# Side-chain chemistry at a minibinder interface with ArsD

This site on ArsD, the arsenical resistance operon trans-acting repressor from Cedecea, mixes nonpolar side chains with amides, lysines and accessible backbone. A binder must cover the nonpolar groups while leaving the polar ones access to water or to hydrogen-bond partners.

Target: MSRIEIYEAAGCCATSSVNVQRSDLQWNADLDWAKQNGIAIQRYNLAKNPASFINNPIVKNVLNDVGSGALPVVLVDGVLAMSGTRPARADLARWANVPFTQDWEQHDAEPRCCTIPRQP

Starting 90-residue minibinder: SFAAMLDDMLSQLLQVVENLLSAALIEETVEITLLNAASEQENPSKRRGLLRIARRFRRLVRANPFSRRLRRRLRRFLRREFRAVRRAFN

The predicted pose of the binder on its target:
Amino acid sequence: MSRIEIYEAAGCCATSSVNVQRSDLQWNADLDWAKQNGIAIQRYNLAKNPASFINNPIVKNVLNDVGSGALPVVLVDGVLAMSGTRPARADLARWANVPFTQDWEQHDAEPRCCTIPRQP
Amino acid sequence: SFAAMLDDMLSQLLQVVENLLSAALIEETVEITLLNAASEQENPSKRRGLLRIARRFRRLVRANPFSRRLRRRLRRFLRREFRAVRRAFN
């Protein structure tokens, strides 16, 4: 079971209720999905856990090489796996060796839910 | 305590100013840290004190080109302002 650590920007994810982004809501839903599927994820926020960023030389170096665009930074078993982009559910599942199938509920807006395909 | 929170926060923010190379990252991190701490304060005067530091820090960063000299000024500014707030709520 891989250890997934995600280092997030200071302004990430409901730090202001007025400025909550739809992408932040989707991201929180993806992480909740990961937890429900047994994928252990440790999150760090730069405003809440600045020492965690500075004391990790991999994270600190990416921040200083790239700047604000470096976040989020994802480490898998302490090794840099992704930077500057949020991982998809497929990435999280792959890193954790958890089977990933697209949930049909992720496609709730698709019309296939209203037709029984085996009826002749 | 409030004094212990200030001491811890100052230590963390000085580390941010010393270790990050991006002025934008430093500004955002310091500002959001102070805003979060202010939102946790029940005392309106403590809240206003922290918010004033955040606004003045942002102005100082934005008014000057980022350099070793600015980094030293930012650290000196943080130490001075935290000491003033700490003294006011002794």

All structures and effects described here are computed, and no binding measurement enters into them.

Initially, the binder's first helix meets target P50, I54 and K60, the following loop meets target N64, and the second helix meets target A10, L46, A47, L63, G67 and S68. Each trial makes one mutation in the incumbent, the best design so far.

## The loop and the second helix

In trial 1, the L25->D variant is predicted to lose much of its affinity. Binder L25, in the second helix, rests against target L63, G67 and S68. Aspartate exchanges this packing for hydrogen bonds to S68, including its backbone, while binder L20 gains contact with target L63. The new bonds may not repay the cost of partly removing a carboxylate from water. L25 stays.

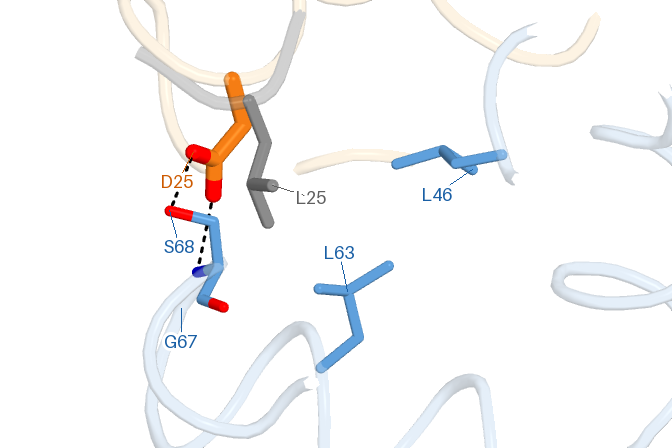
L25->D beside target L46, L63, G67 and S68, with the old side chain gray, the new one orange and target residues blue. Throughout, dashed lines are the polar contacts of just the one model drawn; the description keeps to bonds found in a majority of the models.

Trial 2 tests L20->V, and the computed result is a large loss in affinity. Both leucine and valine at this binder loop position only graze target L63 and N64, and binder V16 gains contact with target I54. These contacts do not explain the loss, although a shorter, beta-branched side chain could alter how the loop sits. The incumbent stands.

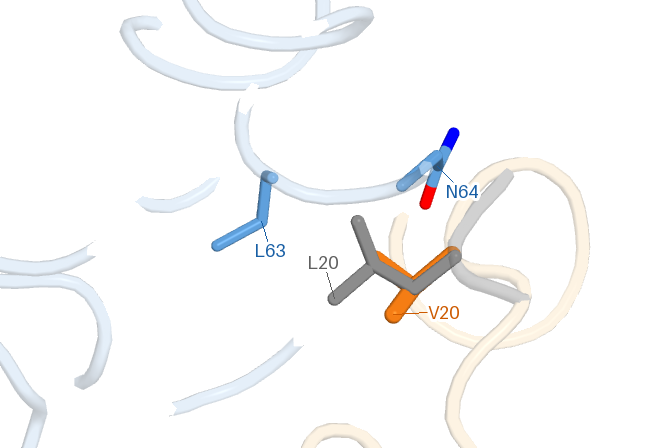
L20->V with target L63 and N64.

Relative to the incumbent, L21->D in trial 3 is predicted to bind better. Old and new loop residues alike lie against target N64 and form a backbone hydrogen bond with it, so no new contact accounts for the gain. Aspartate may suit a partly exposed loop position beside an amide better than leucine does. D21 is carried forward.

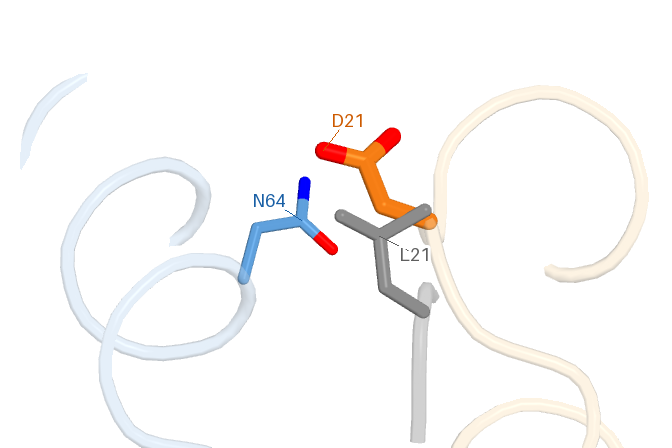
L21->D with target N64.

The expected effect of N36->L in trial 4 is that binding gets neither stronger nor weaker. Binder N36, in the second helix, has no persistent partner at this stage, whereas leucine reaches target T15. That added contact appears to be worth little, and N36 is retained.

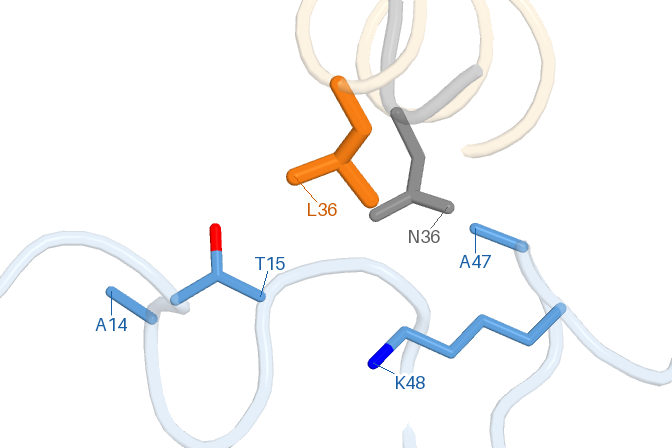
N36->L with target A14, T15, A47 and K48.

## The junction of the first helix and the loop

In trial 5, the L20->I variant is predicted to keep the incumbent's affinity. Where leucine skims target L63 and N64, isoleucine settles against L46 and L63. Isoleucine is beta-branched like valine but as large as leucine, so size is a more plausible reason than branching for the earlier loss. L20 stays.

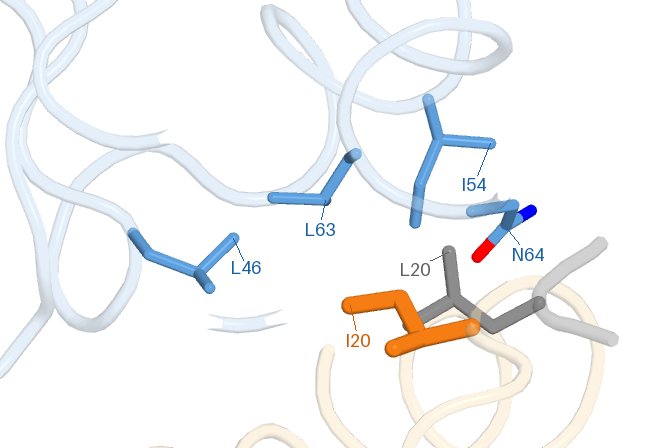
L20->I with target L46, I54, L63 and N64.

Trial 6 introduces L20->W, with a large modelled loss in affinity. Tryptophan extends leucine's slight contact across target L46, F53, I54, K60, L63 and N64. The bulky, rigid indole may achieve this reach only by straining the loop or displacing the binder. The mutation is discarded.

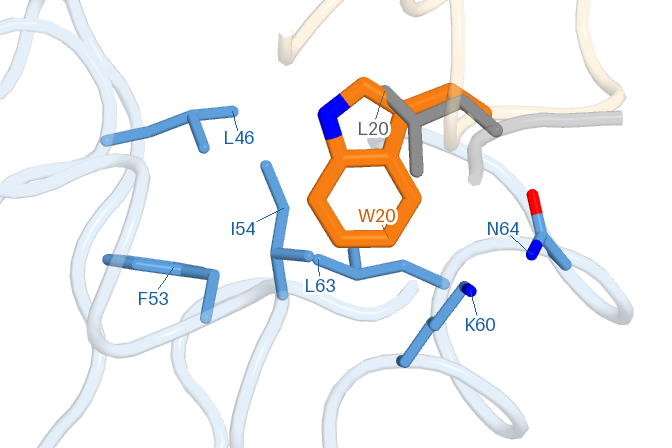
L20->W with target L46, F53, I54, K60, L63 and N64.

Compared with the incumbent, L20->H in trial 7 is expected to bind far worse. No reliable bound arrangement emerges, so histidine's contacts cannot be compared with leucine's light touch on target L63 and N64. A polar ring may be ill suited to this largely nonpolar patch. The variants together suggest a need for an aliphatic residue of leucine's size, and L20 remains.

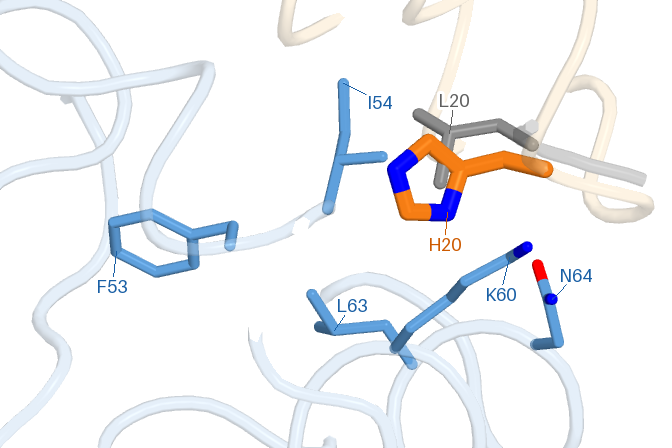
L20->H with target F53, I54, K60, L63 and N64.

The predicted effect of N19->F in trial 8 is much weaker binding. Binder N19, at the end of the first helix, lies against target I54 and K60 and makes a backbone hydrogen bond with N64. Phenylalanine preserves all of this, leaving the loss unexplained by contacts. A small polar amide may simply be a better neighbour for the lysine. N19 is kept.

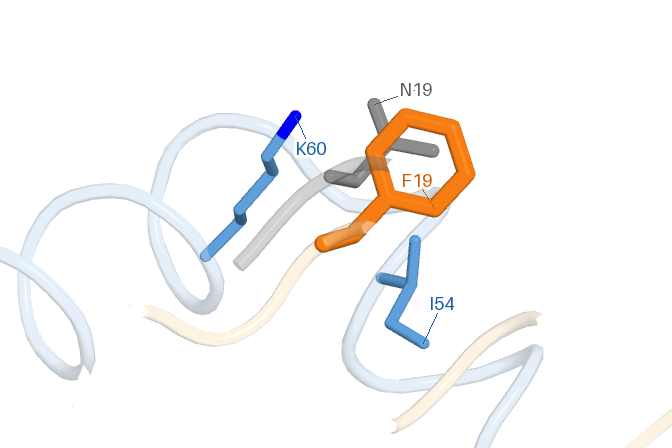
N19->F with target I54 and K60.

In trial 9, the N19->L variant is predicted to lose affinity by a wide margin. Leucine retains the contact with target I54 and the backbone bond with N64 but gives up K60. Because phenylalanine keeps K60 and also fares poorly, the shared cause is more plausibly removal of the amide, which may serve the polar surroundings or the end of the helix. The incumbent is unchanged.

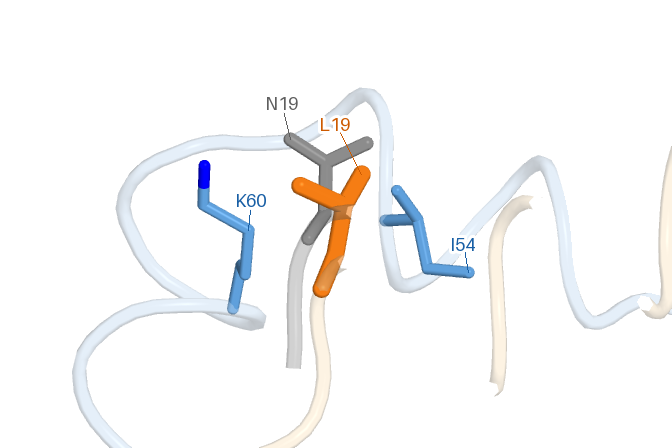
N19->L with target I54 and K60.

## The faces of the two helices

Trial 10 tests I32->A, and the computed result is a gain in affinity. Binder I32, in the second helix, touches target A10 and A47, while alanine touches only A47. Binder V16 also loses contact with target P50. Reduced contact does not itself explain a gain, but the smaller side chain may let the helix seat more comfortably against the target's loops. A32 joins D21 in the incumbent.

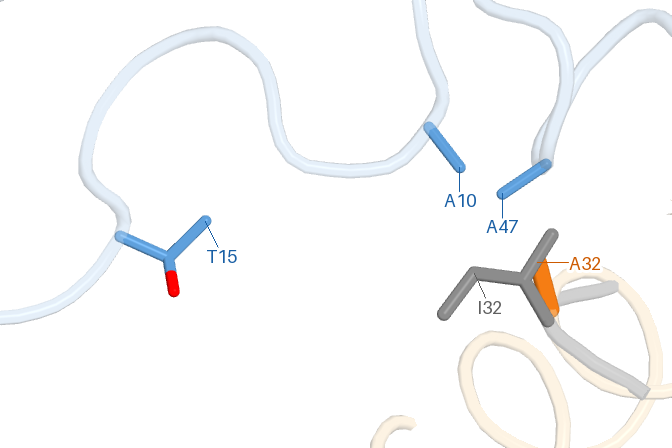
I32->A with target A10, T15 and A47.

Relative to this incumbent, L13->W in trial 11 is predicted to bind worse. Binder L13, in the first helix, brushes target P50, but tryptophan finds no lasting partner. Binder N36, which touches target A47 in the incumbent, also loses that contact. The large ring may disturb the arrangement of the binder's helices, and L13 stays.

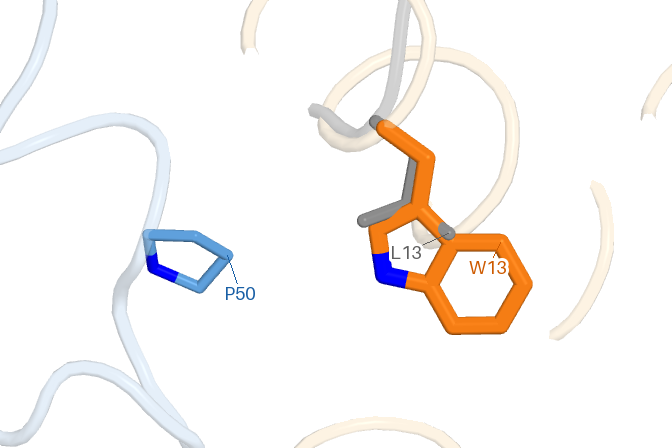
L13->W with target P50.

The modelled effect of Q15->M in trial 12 is that binding stays about the same. Binder Q15, in the first helix, makes glancing contact with target A51, I54 and N55. Methionine fits more closely against A51 and I54, but nonpolar contact at this apparently peripheral position brings no clear benefit. Q15 is retained.

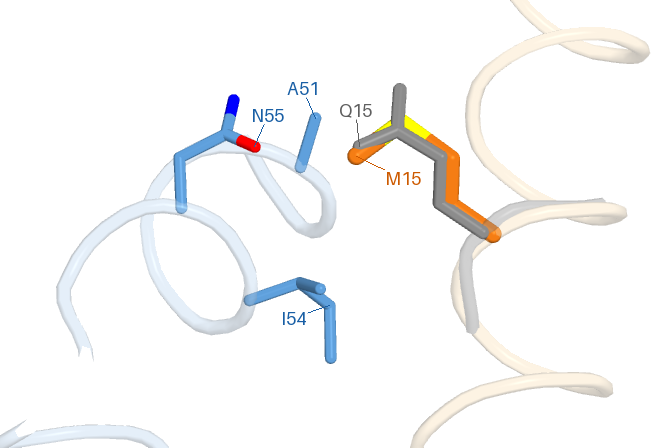
Q15->M with target A51, I54 and N55.

## Helix contacts near target S68 and A51

In trial 13, the L25->Q variant is expected to match the incumbent's affinity. Glutamine keeps leucine's contacts with target G67 and S68, loses L63 and adds a hydrogen bond to the S68 backbone. Binder L20 picks up target L63, while binder A32 loses target A47. These exchanges appear to balance, and L25 stays.

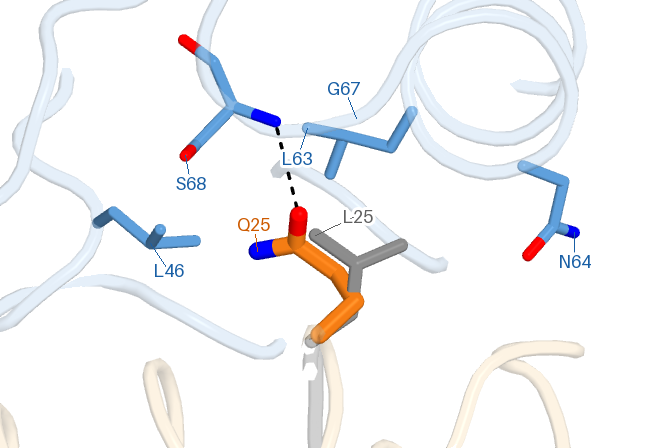
L25->Q with target L46, L63, N64, G67 and S68.

Trial 14 introduces Q15->E, with no appreciable change in computed affinity. Like glutamine, glutamate only skirts target A51, I54 and N55, so its charge can probably remain in water. The mutation is not adopted.

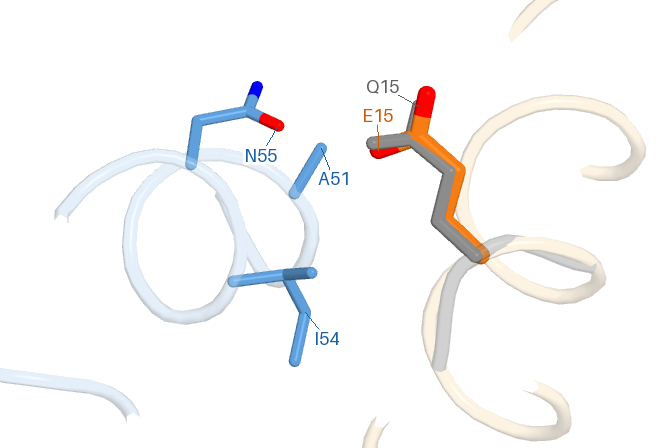
Q15->E with target A51, I54 and N55.

Compared with the incumbent, L25->N in trial 15 is predicted to bind about the same. Asparagine replaces leucine's packing against target L63, G67 and S68 with a hydrogen bond to the L63 backbone, and binder L20 again gains contact with L63. Tolerance of both neutral amides points to charge as aspartate's liability, although aspartate was tested before D21 and A32 were present. L25 remains.

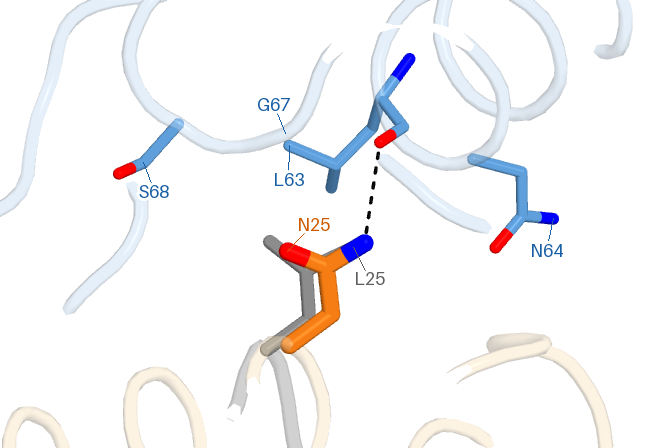
L25->N with target L63, N64, G67 and S68.

The expected effect of E28->Q in trial 16 is neither stronger nor weaker binding. Binder E28, in the second helix, hydrogen-bonds to target S68, which glutamine only brushes. The bond and the charge thus seem to contribute little, and E28 is kept.

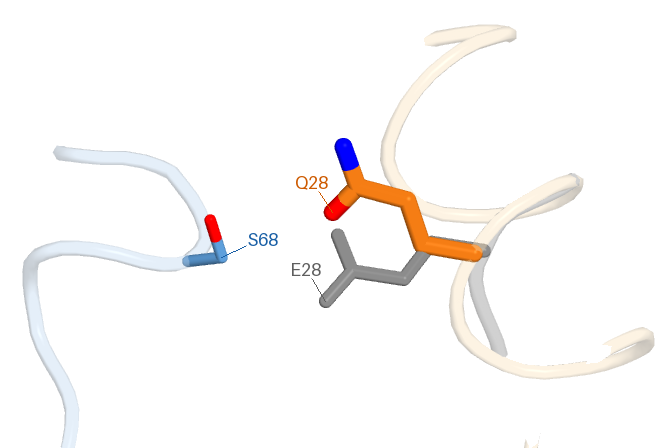
E28->Q with target S68.

## The interface as a whole

The best design is the one from trial 10, carrying L21->D and I32->A. It is predicted to bind far better than the starting design, with a confidently modelled interface.

Final sequence: SFAAMLDDMLSQLLQVVENLDSAALIEETVEATLLNAASEQENPSKRRGLLRIARRFRRLVRANPFSRRLRRRLRRFLRREFRAVRRAFN

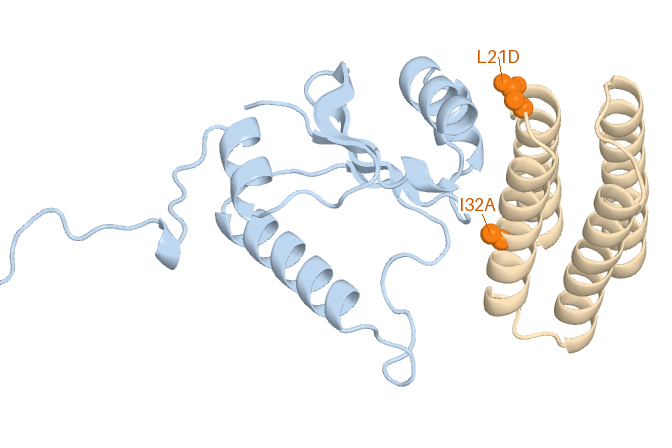
The final complex, with the target pale blue, the binder pale orange and the side chains that differ from the start shown as orange spheres.

In this model, binder Q12 meets target P50 and A51 and hydrogen-bonds to the A51 backbone. Binder N19 and L20 cover target I54, and N19 and D21 form backbone hydrogen bonds with target N64. Along the second helix, binder L25 covers target L63, G67 and S68, T29 meets target L46, and A32, T33 and N36 gather around target A47. Binder Q12, T29 and T33 were not varied, so their side-chain preferences are unknown.

On the binder, the predictions favor asparagine at 19, leucine or isoleucine at 20, aspartate over leucine at 21, leucine or a neutral amide at 25, and alanine over isoleucine at 32. Positions 15, 28 and 36 tolerate the replacements tried. They disfavor leucine or phenylalanine at 19, valine, tryptophan or histidine at 20, aspartate at 25 and tryptophan at 13. Overall, they favor side chains whose size and polarity match their surroundings over those that merely add contact.